The binder, a nanobody, covers a largely hydrophobic surface on an AraC-type DNA-binding domain-containing protein from Bacillales. This surface brings together the target's N-terminus, the end of a helix with its adjoining loop, and the C-terminal tail.

Target sequence: MDYFERIQDSIEFIEKNLQGEVKITEISSKSCFSAFHFQRIFQAITGFSVQEYIRSRRLSEAAVLLKETRKNILEIALFFQYGSQEAFTRAFVNHFGLTPANYRRGGTIIKQQKKLTFWITKIR

Starting binder: QVQLVESGGGLVQPGRSLRLSCAASGYDISILPMAWYRQAPGKQRELVASINMRDRTDYADSVKGRFTISRDNGKNTVYLQMNSLKPEDTAVYYCNVFFSDYWGQGTQVTVSS

Predicted structure:
């Protein structure tokens, strides 16, 4: 009954592969659950679907690259597995409420999704 | 040591309300999924309510609309507000870190005339 450890392993796998293709079957194999049970448990614990978590994390990391690098927007889109700059821009606007270009130029603060980490640890 | 302590149980008449509390020590429940279970005499333990890391809740059909799970992260405590209690709600109620082996010792709720 170490569901948290198994889900955390799956999160670690997702985080290492945000820039590549991530399949549910690969994620669930890290947890040792079937793909069906993995998705139910993941959502029951985290409140995210697996795809929602991946999307939110990719867009948040893309926002970091927009501010921290001079990479063009198409390059960032392709890096995170968007098929076009237009698809990336639509997803970014839907998630954050402004375009990647406006975010890069402006001082708007966005609420980024951080990596989920489960701590069932000793009291300090 | 992780500890969960339930309280607030008792004997009440049908139609009345009770509020159960689950105080946690040893870890911060604000970042954990939490649940209430119950076990009636001669029955298997059943999930009553859960709250995930994003504060979204889910309920057993038998209690939906009558029970509410919530938490107060400032007090490291999870609550189960039980309204319109029925005799069939009689059980020992357990607090649990959802999807874990961490359980409280339980609090008795008895609903009878």
């Amino acid at each position: 009954m170490d569901y948290f450890e198994r889900i955390q392993d799956s999160i670690e796998f997702i985080e290492k592969n945000l820039q590549g293709e991530v399949k549910i079957t690969e994620i669930s194999s890290k947890s040792c659950f079937s793909a069906f049970h993995f998705q139910r448990i993941f959502q029951a614990i985290t409140g995210f679907s697996v795809q929602e978590y991946i999307r939110s994390r990719r867009l948040s990391e893309a926002a970091v690259l927009l501010k921290e690098t001079r990479k063009n927007i198409l390059e960032i889109a392709l890096f995170f597995q968007y098929g076009s700059q237009e698809a990336f821009t639509r997803a970014f606007v839907n998630h954050f409420g402004l375009t990647p270009a406006n975010y890069r130029r402006g001082g708007t603060i966005i609420k980024q999704q951080k990596k989920l980490t489960f701590w069932i640890t000793k009291i300090r | 040591q992780v500890q969960l302590v339930e309280s607030g149980g008792g004997l009440v008449q049908p139609g009345r309300s009770l509020r159960l509390s689950c105080a946690a020590s040893g870890y911060d429940i604000s970042i954990l999924p939490m649940a209430w279970y119950r076990q009636a005499p001669g029955k298997q333990r059943e999930l009553v309510a859960s709250i995930n890391m994003r504060d979204r809740t889910d309920y057993a059909d038998s209690v939906k609309g009558r029970f509410t799970i919530s938490r107060d992260n400032g007090k490291n405590t999870v609550y189960l507000q039980m309204n319109s209690l029925k005799p069939e709600d009689t059980a020992v109620y357990y607090c649990n870190v959802f999807f874990s082996d961490y359980w409280g010792q339980g609090t008795q709720v008895t609903v009878s005339s």

All structures and outcomes here are model predictions, so experiments might show something different. Numbering is sequential along each chain rather than by antibody convention, and residues belong to the binder unless marked as the target's. The parent sequence is the best design so far.

## Variant 1

Problem: The starting binder has no reliable pose from which to read contacts. With methionine in place of Leu32 (CDR1) and serine in place of Asp101 (CDR3), would predicted binding get stronger?

Solution: Yes, it is predicted to strengthen, and both substitutions enter the parent sequence. Met32 rests against target Phe4 and Phe118, while Ser101 makes no lasting contact. Flexible methionine may suit these aromatic rings, though neither substitution is tested alone.

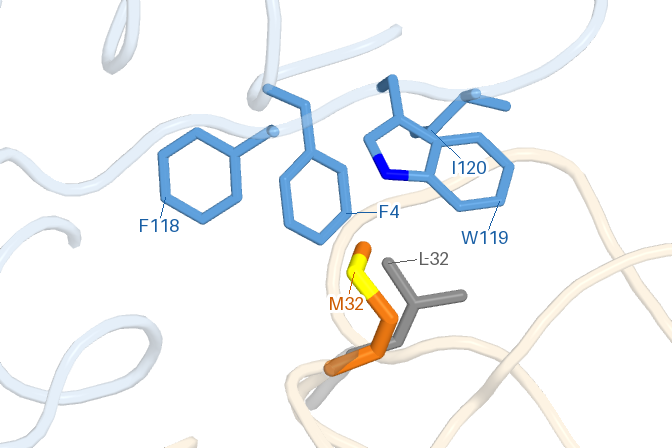
Methionine (orange) in place of Leu32 (gray), with target Phe4, Phe118, Trp119 and Ile120 (blue). Here and below, any dashes link polar atoms that lie close in one sampled model; the text counts only contacts that most of the models share.

## Variant 2

Problem: Met53 (CDR2) touches target Ile45, Thr46 and Phe118, and Phe98 (CDR3) grazes target Phe4 and Ala44. What is expected from leucine in place of Met53 and lysine in place of Phe98?

Solution: Binding is likely much impaired, and no reliable pose emerges. A charged lysine beside a nonpolar surface is a plausible cause.

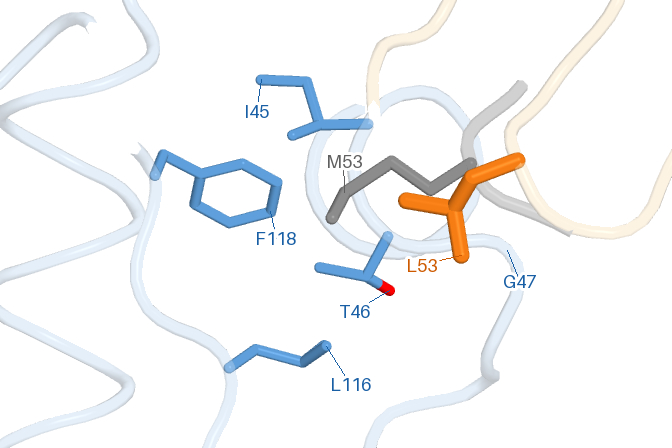
Leucine in place of Met53, with target Ile45, Thr46 and Phe118.

## Variant 3

Problem: In CDR1, Tyr27 touches target Trp119 and Ile120, Ile31 brushes target Thr117, and Pro33 meets target Phe4 and Ile45. Tyr102 (CDR3) lies against target Ile120. Do tryptophan in place of Tyr27, leucine in place of Ile31, serine in place of Pro33 and phenylalanine in place of Tyr102 strengthen predicted binding?

Solution: No, predicted binding weakens sharply. The binder cannot be placed with confidence, so contacts cannot single out a cause.

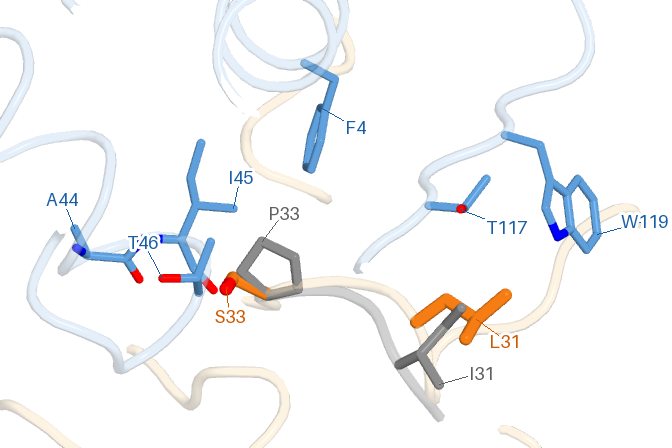
Serine in place of Pro33 and leucine in place of Ile31, overlaid on the parent's pose, with target Phe4, Ile45 and Thr117.

## Variant 4

Problem: Asp28 (CDR1) grazes target Trp119, and Tyr102 touches target Ile120. With glutamate in place of Asp28 and lysine in place of Tyr102, is the predicted effect on affinity positive, negative or null?

Solution: Strongly negative in the model, with no dependable pose. Lysine may cover the target's isoleucine less well than a ring does.

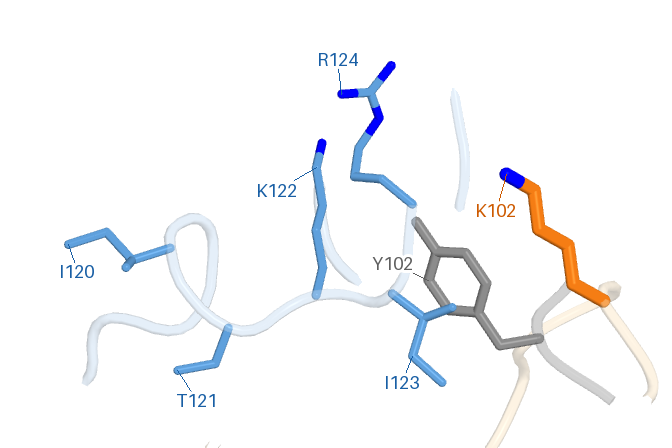
Lysine in place of Tyr102, with target Ile120 through Arg124.

## Variant 5

Problem: In CDR2, Asn52 touches target Gly47. Arg54 lies along target Thr46 to Phe48, hydrogen-bonds to the target Gly47 backbone and forms a salt bridge with target Glu52. Is modelled binding tighter or looser with leucine in place of Asn52 and methionine in place of Arg54?

Solution: Far looser, the model predicts, and the pose is uncertain. Methionine cannot reproduce arginine's polar interactions, which probably contributes.

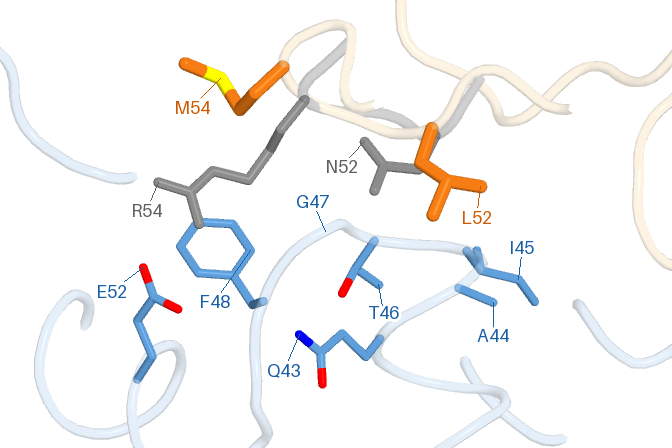
Methionine in place of Arg54 and leucine in place of Asn52, overlaid on the parent's pose, with target Gly47, Phe48 and Glu52.

## Variant 6

Problem: Asn52 meets target Gly47, and Ser100 (CDR3) meets target Phe4. How is predicted binding affected by serine in place of Asn52 and arginine in place of Ser100?

Solution: Very negatively, with no convincing pose computed. Arginine may be too bulky beside the target's ring, or serine too short to replace asparagine.

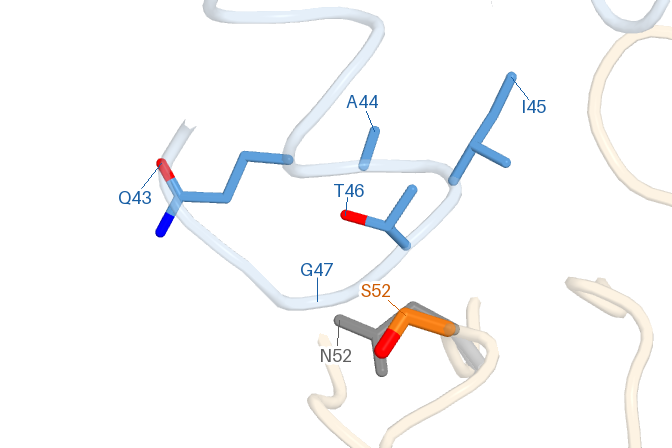
Serine in place of Asn52, with target Gln43 through Gly47.

## Variant 7

Problem: Tyr27 rests on target Trp119 and Ile120, and Ser100 on target Phe4. If the binder carried tryptophan in place of both Tyr27 and Ser100, would predicted binding get stronger?

Solution: No, it is predicted to weaken greatly, leaving no clear pose. Even a hydrophobic surface may lack room for such large rings.

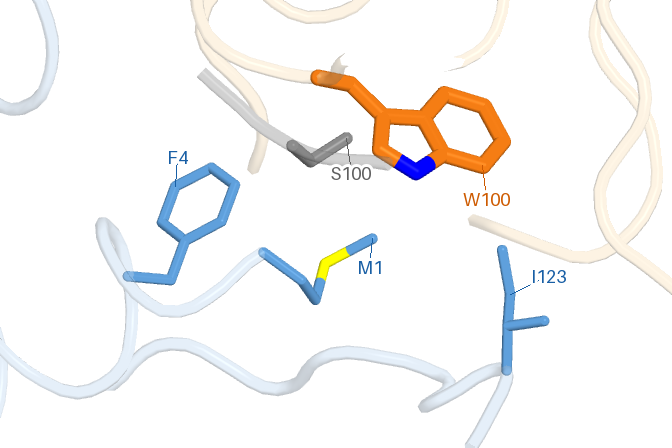
Tryptophan in place of Ser100, with target Met1, Phe4 and Ile123.

## Variant 8

Problem: Asp28 brushes target Trp119, Pro33 and Met53 both touch target Ile45, and Phe99 (CDR3) contacts target Tyr3, Ile41, Ala44 and Ile45. What is expected from proline in place of Asp28, alanine in place of Pro33, and leucine in place of both Met53 and Phe99?

Solution: Binding is likely comparable, and the parent sequence stays. Pro28 finds no steady partner, Ala33 still touches target Ile45, and Leu53 and Leu99 keep backbone hydrogen bonds to target Ile45 and Tyr3, respectively. Some packing on target Phe4 disappears, perhaps offset by Ile31 settling on target Trp119 and Asn52 on target Ile45.

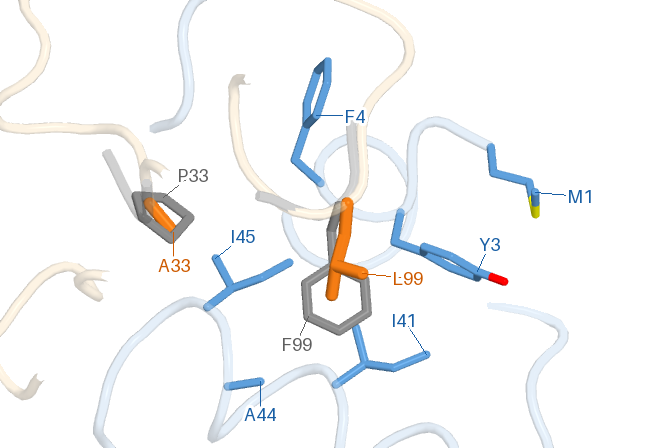
Leucine in place of Phe99 and alanine in place of Pro33, with target Tyr3, Phe4 and Ile45.

## Variant 9

Problem: Asp28 just reaches target Trp119, and Asn52 sits against target Gly47. Do isoleucine in place of Asp28 and phenylalanine in place of Asn52 bring stronger predicted binding?

Solution: No, predicted binding falls steeply and the pose becomes unreliable. Phenylalanine may crowd the target's backbone where the helix ends.

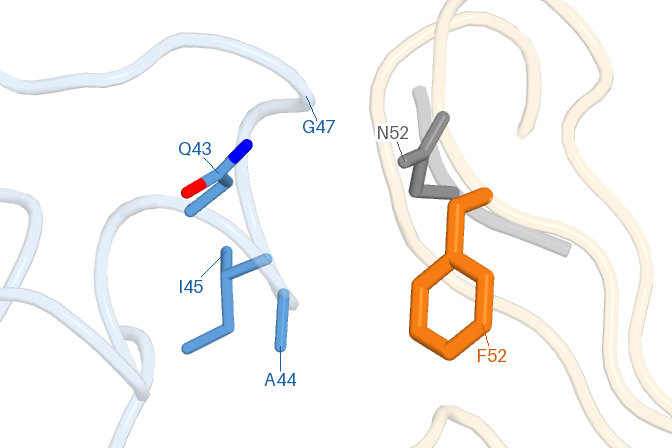
Phenylalanine in place of Asn52, with target Gln43, Ala44, Ile45 and Gly47.

## Variant 10

Problem: Asp28 and Ile31 only skim target Trp119 and Thr117, respectively. With leucine in place of Asp28 and tyrosine in place of Ile31, is the computed effect on affinity positive, negative or null?

Solution: Positive, by prediction, and both substitutions carry forward. Leu28 touches target Thr121 and pairs with its backbone, while Tyr31 has no stable contact. Gly26 gains a backbone hydrogen bond to target Ile123, although Phe99 loses its bond to target Tyr3. Closer pairing of CDR1 with the target's tail may explain the gain.

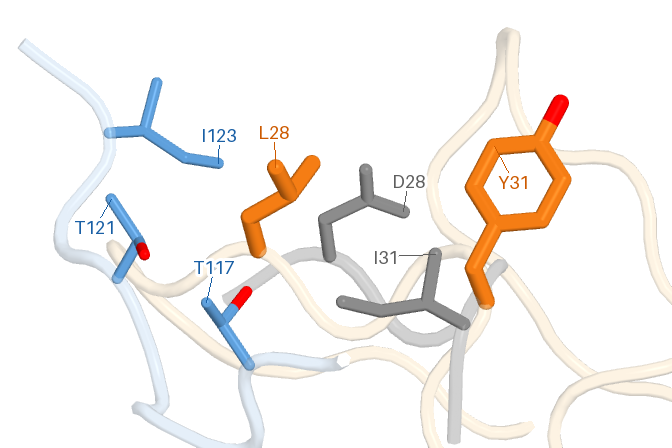
Leucine in place of Asp28 and tyrosine in place of Ile31, with target Thr117, Thr121 and Ile123.

## Variant 11

Problem: Leu28 pairs with target Thr121, and Met53 touches target Ile45, Thr46, Leu116 and Phe118. Is modelled binding tighter or looser with aspartate in place of Leu28 and leucine in place of Met53?

Solution: Looser, in the model. Leu53 keeps most of methionine's contacts, but Asp28 disengages and Gly26 loses its bond to target Ile123. This suggests position 28 as the main cause.

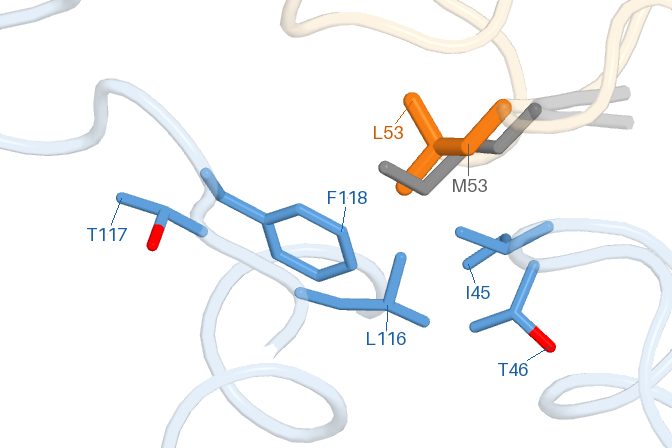
Leucine in place of Met53, with target Ile45, Thr46, Leu116 and Phe118.

## Variant 12

Problem: Gly26 (CDR1) pairs with the backbone of target Ile123, and Arg54 engages target Gly47, Phe48 and Glu52. How is predicted binding affected by phenylalanine in place of Gly26 and leucine in place of Arg54?

Solution: Very negatively, with no trustworthy pose predicted. Losing the salt bridge is again a suspect, though a ring replacing glycine could also distort CDR1.

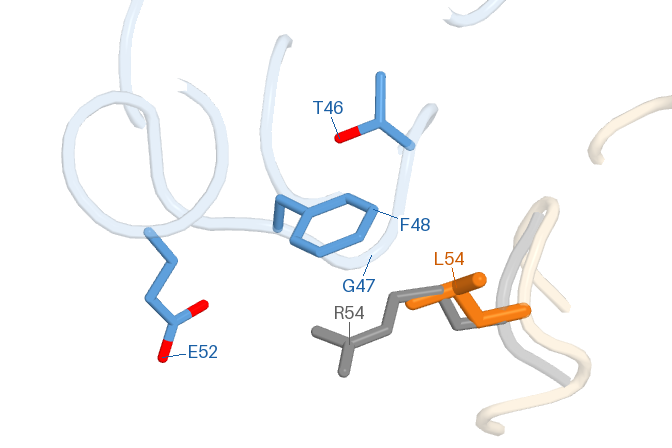
Leucine in place of Arg54, with target Gly47, Phe48 and Glu52.

## Variant 13

Problem: In CDR3, Val97 touches target Phe4, and Phe99 fits against target Tyr3, Ile41, Ala44 and Ile45. With alanine in place of Val97 and tryptophan in place of Phe99, would predicted binding get stronger?

Solution: No, it is expected to become much weaker, with the pose unresolved. Tryptophan may overfill its site, while alanine may leave a gap.

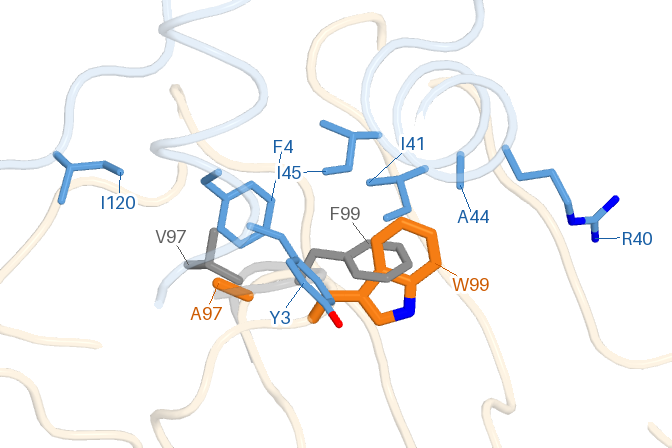
Tryptophan in place of Phe99 and alanine in place of Val97, with target Tyr3, Phe4, Ile41 and Ile45.

## Variant 14

Problem: Tyr27 touches target Ile120 and Lys122, while Pro33, Met53 and Phe99 all meet target Ile45. What is expected from valine in place of Tyr27, alanine in place of Pro33, and leucine in place of both Met53 and Phe99?

Solution: Binding is likely improved, and all four join the parent sequence. Val27 touches target Ile120, Ala33 touches target Ile45, and Leu53 and Leu99 bond to the backbones of target Ile45 and Tyr3, respectively. CDR1's backbone pairing shifts, Gly26 to target Thr121 and Leu28 to target Trp119. Three of these substitutions appear in variant 8 without net gain, so Val27 or the altered CDR1 around it may make the difference.

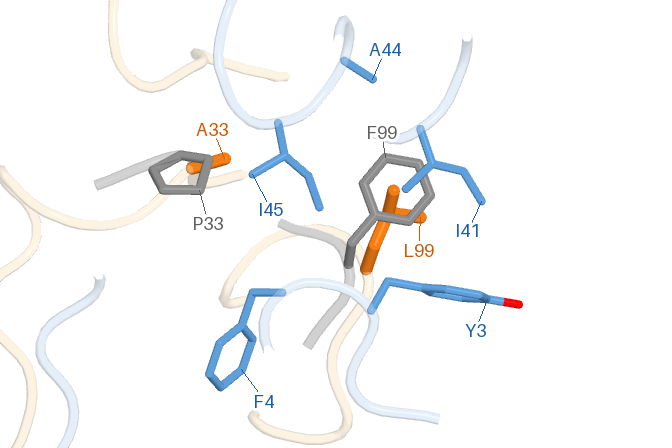
Leucine in place of Phe99 and alanine in place of Pro33, with target Tyr3, Phe4, Ala44 and Ile45.

## Variant 15

Problem: Tyr31 now lies against target Phe118 and Trp119, and Phe98 against target Ala44. Do valine in place of Tyr31 and serine in place of Phe98 strengthen predicted binding?

Solution: No, predicted binding weakens severely, and no reliable pose remains. Removing both rings probably sacrifices nonpolar packing.

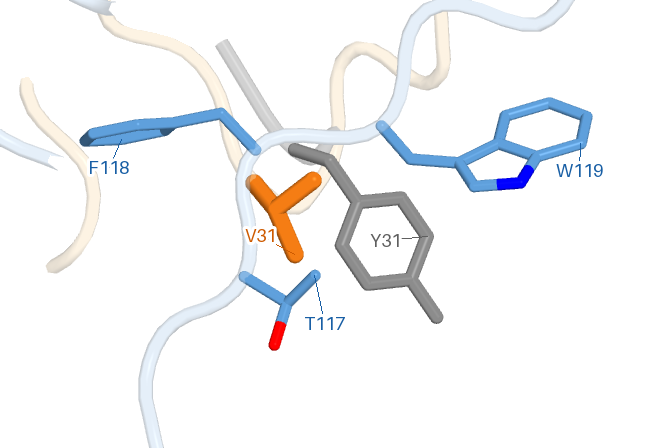
Valine in place of Tyr31, with target Thr117, Phe118 and Trp119.

## Variant 16

Problem: Gly26 hydrogen-bonds to target Thr121, and Phe98 covers target Ala44. With serine in place of Gly26 and leucine in place of Phe98, is the predicted effect on affinity positive, negative or null?

Solution: Negative, the model predicts. Ser26 keeps the bond to the backbone of target Thr121 but loses that to its side chain, and Leu98 only grazes target Ala44 and Ile45. Either change could be responsible.

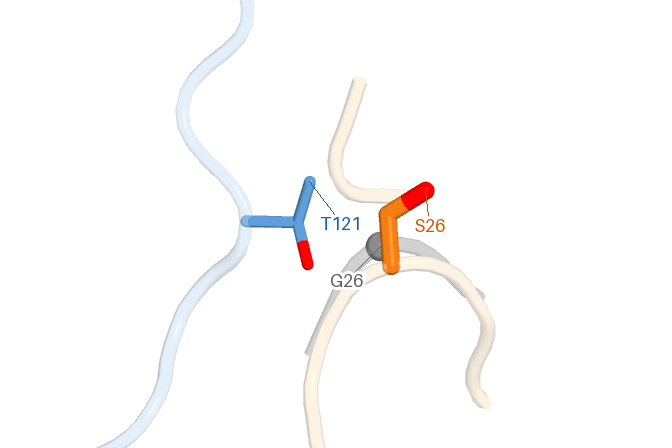
Serine in place of Gly26, with target Thr121.

## What the target wants

The best design is variant 14, predicted to bind far better than the start and with a confidently modelled interface.

Final binder: QVQLVESGGGLVQPGRSLRLSCAASGVLISYMAMAWYRQAPGKQRELVASINLRDRTDYADSVKGRFTISRDNGKNTVYLQMNSLKPEDTAVYYCNVFLSSYWGQGTQVTVSS

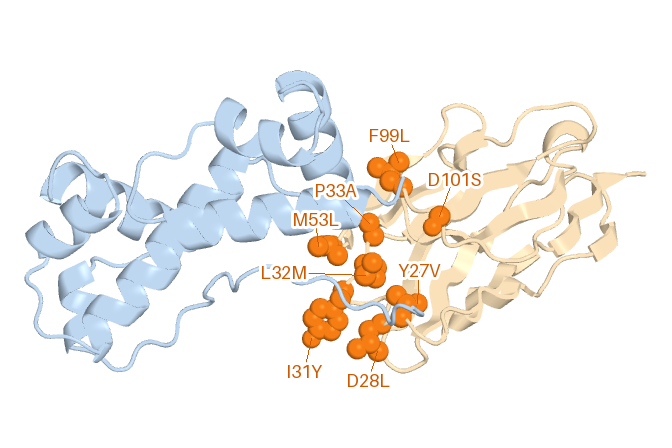
The final complex, with the target pale blue, the binder pale orange and side chains that differ from the start as orange spheres.

The predictions favor moderately sized nonpolar side chains combined with backbone pairing, although no substitution is tested alone. Along the target's tail, they favor glycine at binder position 26, valine at 27, leucine at 28 and an aromatic ring at 31, with Met32 bridging to target Phe4. Around target Ile45, Ala33, Leu53 and Leu99 suffice. Val97, a small Ser100 and Tyr102 gather around target Phe4, while Phe98 covers target Ala44.

The favored polar residues are Asn52 beside target Gly47, Arg54 paired with target Glu52, and Ser101 hydrogen-bonded to target Asp2.

The predictions argue against replacing Gly26, Asn52, Arg54, Phe98 or Tyr102, against tryptophan at binder positions 27, 99 or 100, and against positive charge at 98, 100 or 102. Every variant carrying such a change is predicted to bind less well than its parent sequence.